# Fitting a nanobody to an aromatic, lysine-rich site on a YdhG-like protein

A surface that mixes aromatic rings with positively charged side chains poses two chemical problems at once. The rings offer nonpolar area to bury, but covering them can strip water from nearby lysines and arginines, which then need polar partners. The site considered here, on a YdhG-like domain-containing protein from Flavobacteriales, was a surface of this kind, spread over strands and loops.

Target sequence: MKPSEVYILRQSSAFQEIIFYVISVIEQEIEGVELLFKWGIPYFYYHKKPFIYIAPNKTKGFVDVGFARGFQLHLHQSILIDENRNTVKSLRYFNIDSVDDSVLRDLIQEAKLLYKKIA

Starting nanobody: EVQLVESGGGLVQPGGSLRLSCAASGFTFDPDYGIGWVRRAPGKGEELVARISLGFGFTYYADSVKGRFTISADISKNTAYLQMNSLRVEDTAVYYCAREDFSSEEEGYFDIWGQGTLVTVSS

Predicted structure:
């Protein structure tokens, strides 16, 4: 079993539901994305660069979905959380019902465009 | 050329504090990279003291320094820092900053190193 799968299965049922859904959406939207386990969390790479991380926060009760180049995104700016970070912005999901599928997919597709294949 | 330049080392008494700086040139701090602080004491191997992901802000600390040292980065100044509090004689070492390249599949892969700054903790 992959380290990321072991980690996710140890989370609460509610967090597992969010995390697995977000993973499935990212993998549906981005061909060639790789799910790794970095910094102790599930961490997607695209074109060998950091792309999106998924970090449950048990203490605050949300799943944080962080975009590596979030400051370069233009869509849905009122929803993205920057918390005084310089490059990363994130979506925060407190439960599965709060996951807005269209917002998530829009941001993933916009973020994809920031990554260019190097020949 | 890509360079990292450490500064802020010196002599300090046990229980004192120092702040090390690592100024980068030739590349911009961005999410593709991290900065690590590695120390080497006389007669001992290298110890990875702290790591930070640039952009995300995730940190790692060796157990020997946890609670006493804080790593940080200022993206706008292209500079990373190691705040060292409650220093002990055992912290005496040459401290190197190094760039971690996250494009490597190996976690903790450092491709660019500074020349080091000496920290001496002695009464």

All structures and mutational effects described here came from computation, and none was measured in the laboratory. Each candidate was made from, and compared with, the reference, meaning the best design up to that point.

## R to K at position 51 and S to K at position 53

These two CDR2 mutations made the nanobody far less likely to bind, by the model. Its R51 and S53 had both rested against the target's W39, whereas the candidate could not be placed reliably. A long, charged lysine may have fitted poorly where a serine had been, but neither mutation was tested alone.

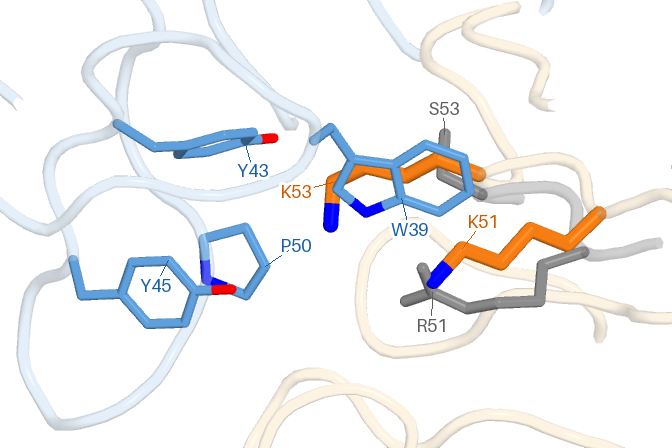
R to K at position 51 and S to K at position 53, with old side chains in gray, new ones in orange, and target W39, Y43, Y45 and P50 in blue. Here and below, any dashes link polar atoms that lie close in one sampled model; the description keeps to bonds found in a majority of the models.

## P to Q at position 31 and D to Y at position 32

The predicted effect of this CDR1 pair was strongly negative. In the reference, P31 lay against target A68 and T87, while D32 formed salt bridges with target K49 and R69. No dependable complex emerged for the candidate. Loss of the carboxylate was a plausible cause, although removing proline could also have loosened the loop.

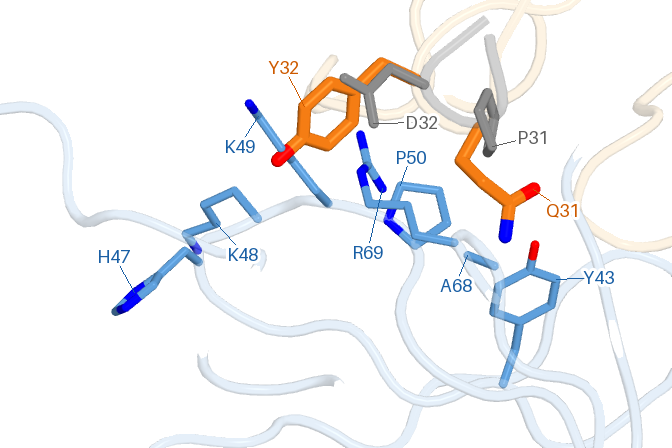
P to Q at position 31 and D to Y at position 32, laid onto the earlier design's pose near target K49, P50, A68 and R69.

## E to K at position 107

With this charge reversal in CDR3, the model judged binding far less likely. The nanobody's E107 had only grazed target F37, K38 and W39, and the candidate's placement was uncertain. Because charges act at a distance, repulsion between the new lysine and target K38 could explain why so light a contact mattered.

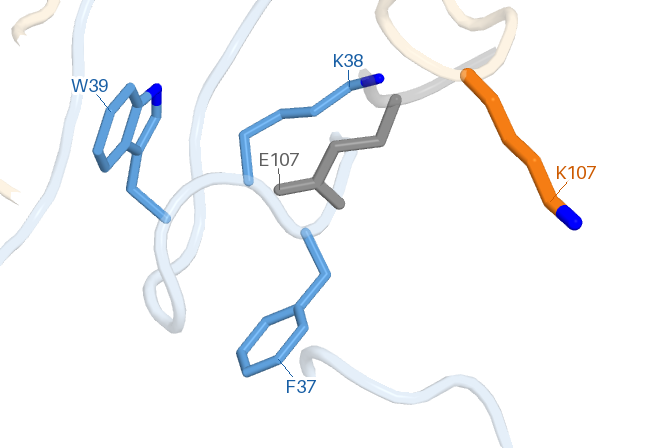
E to K at position 107, beside target F37, K38 and W39.

## F to E at position 102

This CDR3 mutation had a positive predicted effect. Phenylalanine had leaned on target W39 and P50 and made a backbone hydrogen bond to Y45. Glutamate kept the P50 and Y45 contacts, hydrogen-bonded to W39, and engaged target K38 through both a salt bridge and a backbone hydrogen bond. A carboxylate appeared well suited to a spot offering a lysine charge and an indole NH.

Elsewhere, the nanobody's G55 gained a backbone hydrogen bond to target T87, and its E105 and E107 settled against target L36 and K38, respectively. The candidate became the reference.

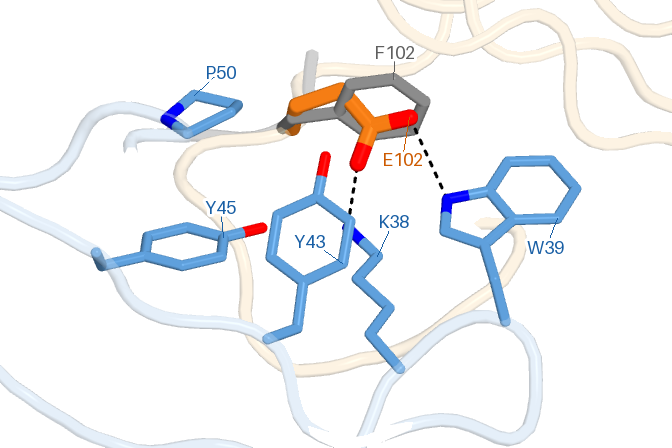
F to E at position 102, among target K38, W39, Y43, Y45 and P50.

## F to L at position 56

Leucine at this CDR2 position left the nanobody about as likely to bind, by the model. Phenylalanine had touched target Y43, P50, Y53, A68 and V88, while leucine kept the tyrosines and shifted toward W39 and I41. The nanobody also lost its G55 hydrogen bond, its E102 salt bridge and the contact of F58 with target Y53. The new packing may have offset those losses, but the reference retained F56.

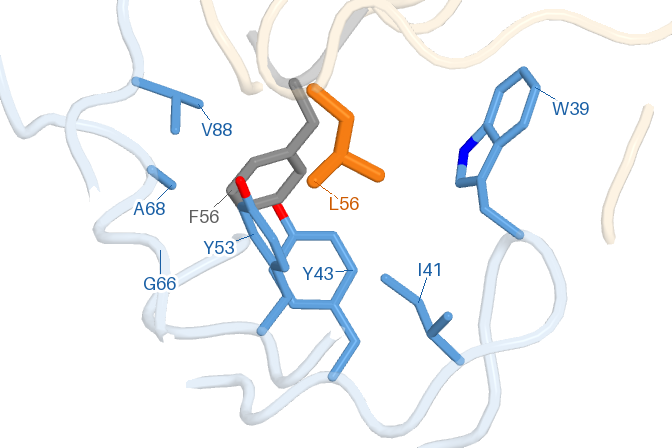
F to L at position 56, with target W39, I41, Y43, Y53, A68 and V88.

## F to S at position 58 and E to D at position 106

Together, these mutations had a negative predicted effect. F58 in CDR2 had covered target W39, I41 and Y53, of which serine reached only W39. In CDR3, E106 had brushed target K38, and aspartate made no lasting contact.

The nanobody's F56 moved from target Y43 and A68 toward W39, I41 and A55, as if filling the vacated space, and G55 lost its hydrogen bond. The missing ring seemed the likelier cause, though this pair could not establish it.

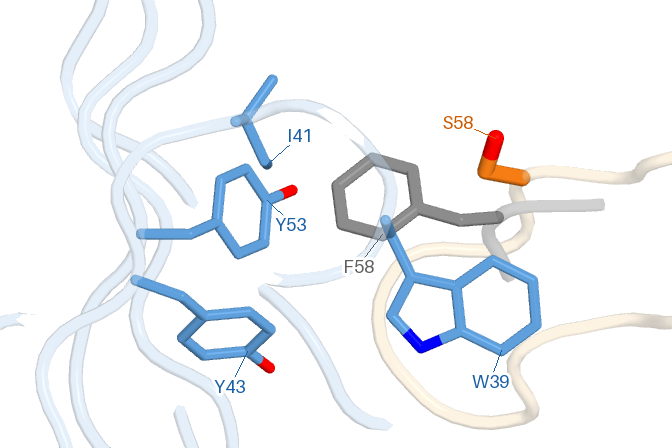
F to S at position 58, facing target W39, I41, Y43 and Y53.

## G to Y at position 55

The candidate with tyrosine here was less likely to bind, by the model. G55 in CDR2 had made a backbone hydrogen bond to target T87, and no trustworthy arrangement was found after its replacement. Glycine permits close approaches and unusual backbone angles, either of which a bulky ring might have prevented.

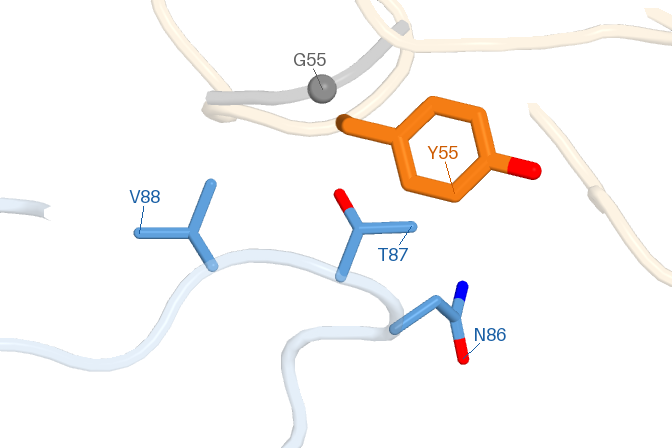
G to Y at position 55, next to target N86, T87 and V88.

## F to M at position 56

The predicted effect of methionine was neutral, and the reference stayed unchanged. Like leucine, it held target Y43 and Y53 and reached W39, while giving up P50, A68 and V88. The nanobody apparently did not need an aromatic ring at this position.

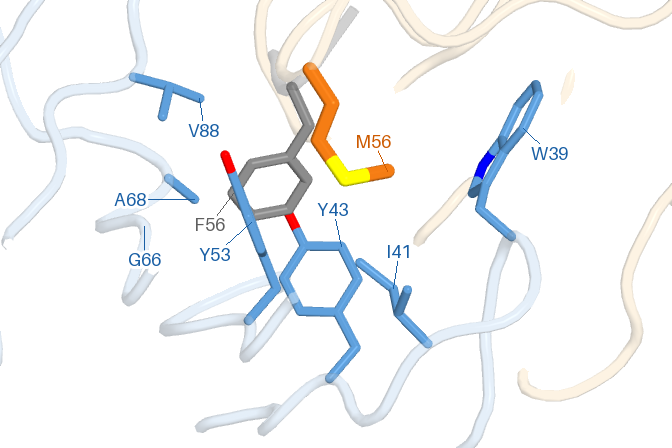
F to M at position 56, with target W39, Y43, Y53, A68 and V88.

## S to T at position 53

Threonine made binding less likely, according to the model. Both residues sat against target W39, and the only new contact joined the nanobody's F56 to target F67. The contacts did not explain the decline, although branching close to the backbone may have strained CDR2.

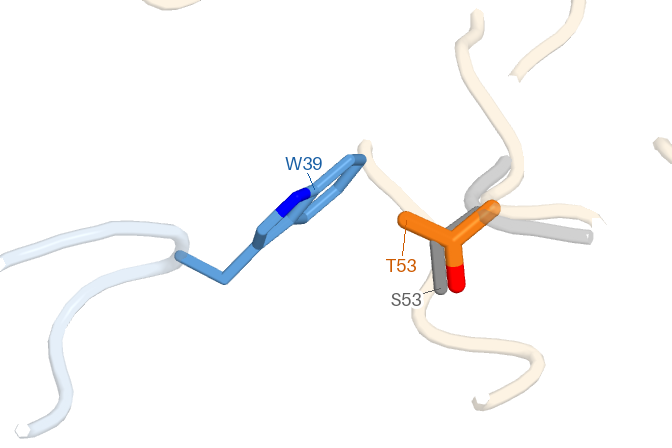
S to T at position 53, beside target W39.

## F to N at position 58 and E to F at position 102

This combination had a strongly negative predicted effect. It removed both the ring that covered target W39, I41 and Y53 and the carboxylate that paired with target K38. The candidate could not be positioned with confidence, and the share owed to each mutation remained unresolved.

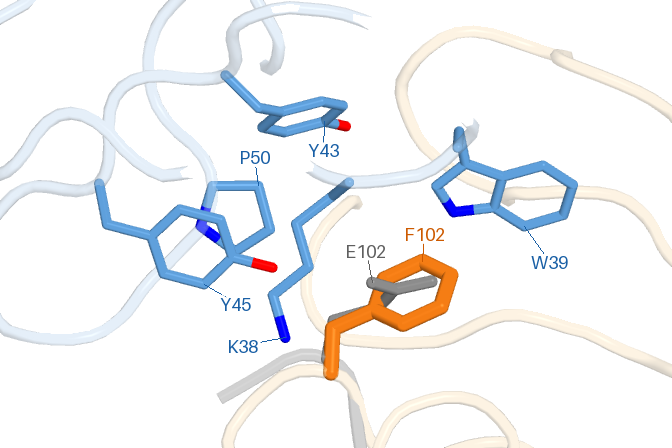
E to F at position 102, among target K38, W39, Y43, Y45 and P50.

## S to N at position 53 and F to P at position 56

By the model, this CDR2 pair made the nanobody more likely to bind. Asparagine preserved serine's contact with target W39. Proline kept only target Y53 and V88 from the broader footprint of phenylalanine, and the nanobody's G55 lost its hydrogen bond to target T87.

A shrinking set of contacts offered no obvious explanation. Proline restricts the backbone and may have held the loop in a useful shape, but asparagine could equally have contributed. Both mutations joined E102 in the new reference.

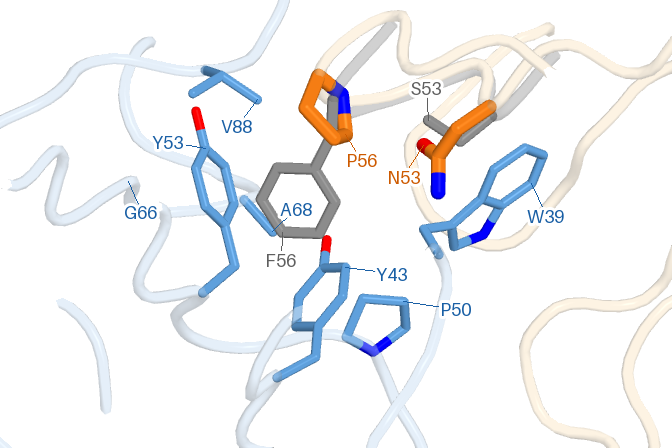
S to N at position 53 and F to P at position 56, near target W39, Y43, Y53 and V88.

## D to W at position 32 and R to W at position 51

Introducing two tryptophans left the candidate far less likely to bind, by the model. D32 had paired with target K49 and R69, and R51 had lain against target W39. No reliable binding geometry remained, perhaps because of the lost salt bridges, the added bulk, or both.

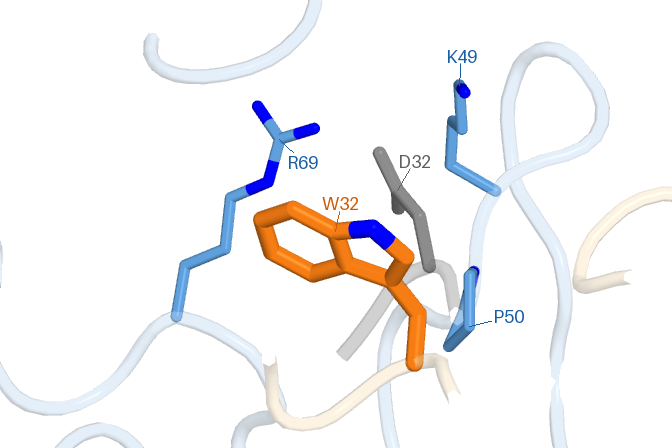
D to W at position 32, with target K49, P50 and R69.

## P to D at position 31 and E to F at position 102

These mutations had essentially no net predicted effect, and neither was kept. Aspartate retained proline's contact with target A68, lost T87 and formed a salt bridge with R69. Phenylalanine lay against target W39 and P50 and kept the backbone bond to Y45, but gave up glutamate's polar bonds to K38 and W39. The nanobody's S104 also lost its backbone hydrogen bond to target K38. One salt bridge may have compensated for another, although D31 was never examined alone.

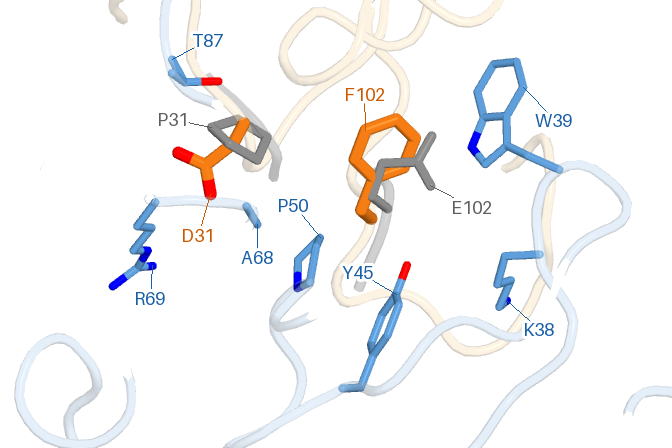
P to D at position 31 and E to F at position 102, with target K38, W39, Y45, A68 and R69.

## I to Y at position 52

The predicted effect of this CDR2 mutation was positive, and Y52 entered the reference. Isoleucine and tyrosine each made only glancing contact with target W39, so direct interactions did not account for the gain. Tyrosine may instead have supported the loop from within the nanobody, between R51 and N53.

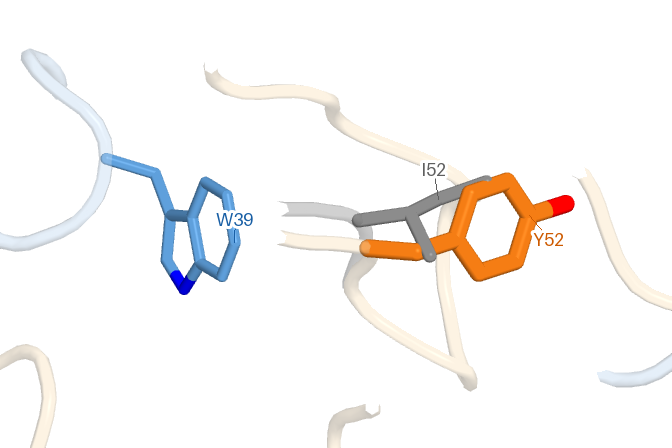
I to Y at position 52, near target W39.

## N to L at position 53 and E to Q at position 102

The model rated this candidate less likely to bind. Leucine, like asparagine, touched target W39. Glutamine preserved the hydrogen bonds to target K38, Y45 and W39 and shifted its packing from W39 to P50, but lacked the charge for a salt bridge with K38. Either that loss or a poorer fit of leucine could have been responsible.

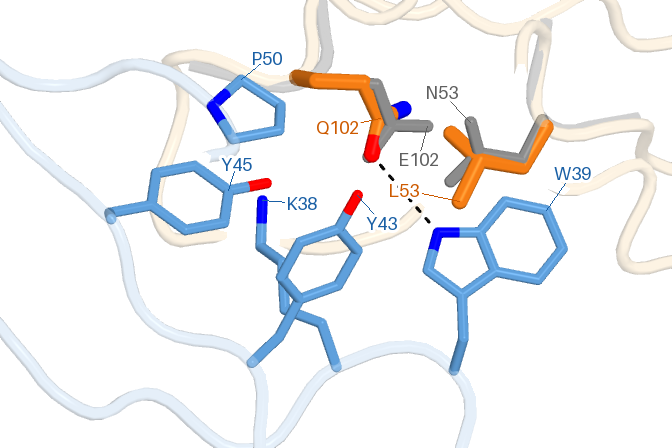
N to L at position 53 and E to Q at position 102, among target K38, W39, Y45 and P50.

## D to S at position 32 and E to L at position 107

Replacing these two acidic residues had a strongly negative predicted effect. Serine merely skimmed target K49 and P50, without the salt bridges of D32 to K49 and R69. E107 had rested on target K38 and hydrogen-bonded to the backbone of W39, whereas leucine found no steady partner.

The nanobody's E102 also lost its salt bridge. Its P31 gained contact with target P50, and its E105 no longer sat near the like charge of target E34, but these changes apparently could not repay the lost polar interactions.

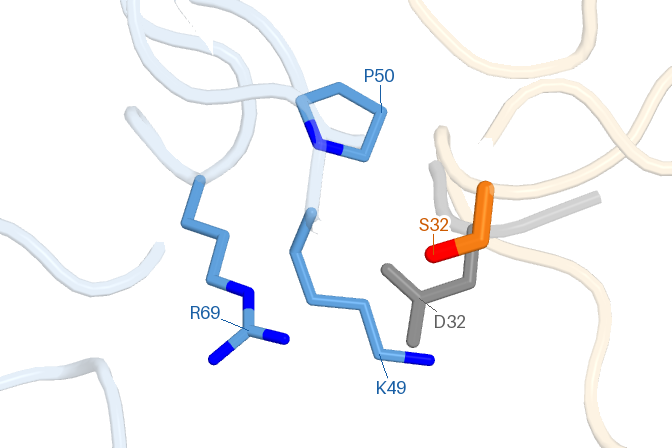
D to S at position 32, with target K49, P50 and R69.

## F to N at position 58

On its own, this mutation made the nanobody far less likely to bind, by the model. Asparagine still touched target W39 and added a hydrogen bond to its backbone, but no longer reached I41 or Y53. The nanobody's P56 shifted from target V88 to Y43, and its D32 stopped packing against target K49. As with serine earlier, a small polar side chain seemed a poor substitute for a ring on this nonpolar patch.

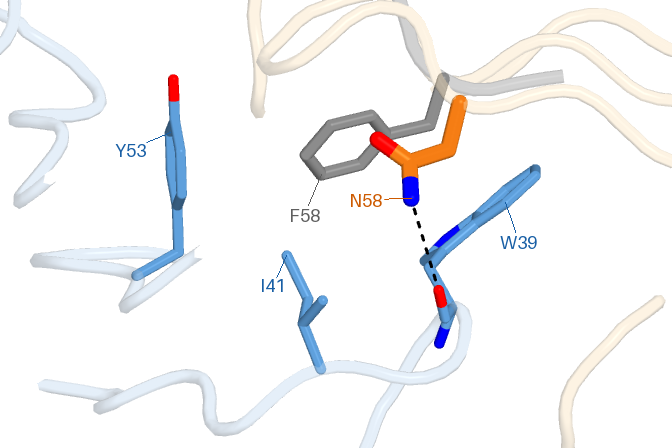
F to N at position 58, facing target W39, I41 and Y53.

## The resulting design

The best design overall carried I to Y at position 52, S to N at position 53, F to P at position 56 and F to E at position 102. By the model, it was far more likely to bind than the starting nanobody, although its interface was predicted with only moderate confidence.

Final nanobody: EVQLVESGGGLVQPGGSLRLSCAASGFTFDPDYGIGWVRRAPGKGEELVARYNLGPGFTYYADSVKGRFTISADISKNTAYLQMNSLRVEDTAVYYCAREDESSEEEGYFDIWGQGTLVTVSS

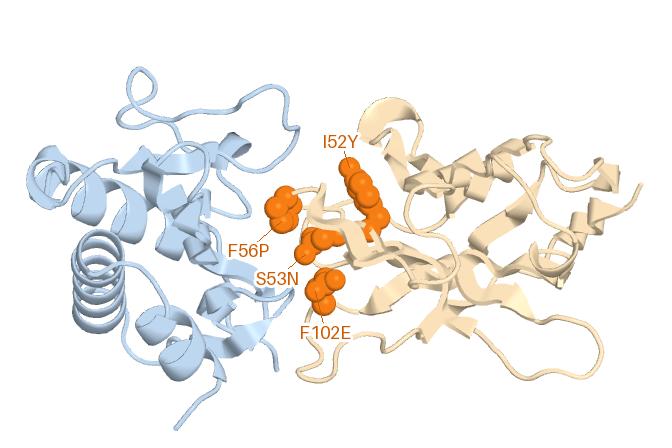
The whole final complex, with the target in pale blue, the nanobody in pale orange, and side chains that differ from the start as orange spheres.

## What the target asked of a binder

The predictions favored a nonpolar center flanked by acidic side chains. At the center, the nanobody's F58 covered target W39, I41 and Y53, with R51 and N53 also meeting W39. On the flanks, D32 paired with target K49 and R69, while E102 and E107 engaged target K38 and W39. Single mutations supported phenylalanine at position 58 and glutamate at 102 and 107, whereas the case for D32 and R51 rested on paired changes.

Within CDR2, the predictions favored tyrosine at position 52, glycine at 55, and asparagine at 53 together with proline at 56. Position 56 was tolerant, accepting leucine or methionine about as well as phenylalanine. The changes to avoid, by the model, were small polar residues at 58, a bulky ring at 55, threonine at 53, a positive charge at 107, and the joint removal of the carboxylates at 32 and 107.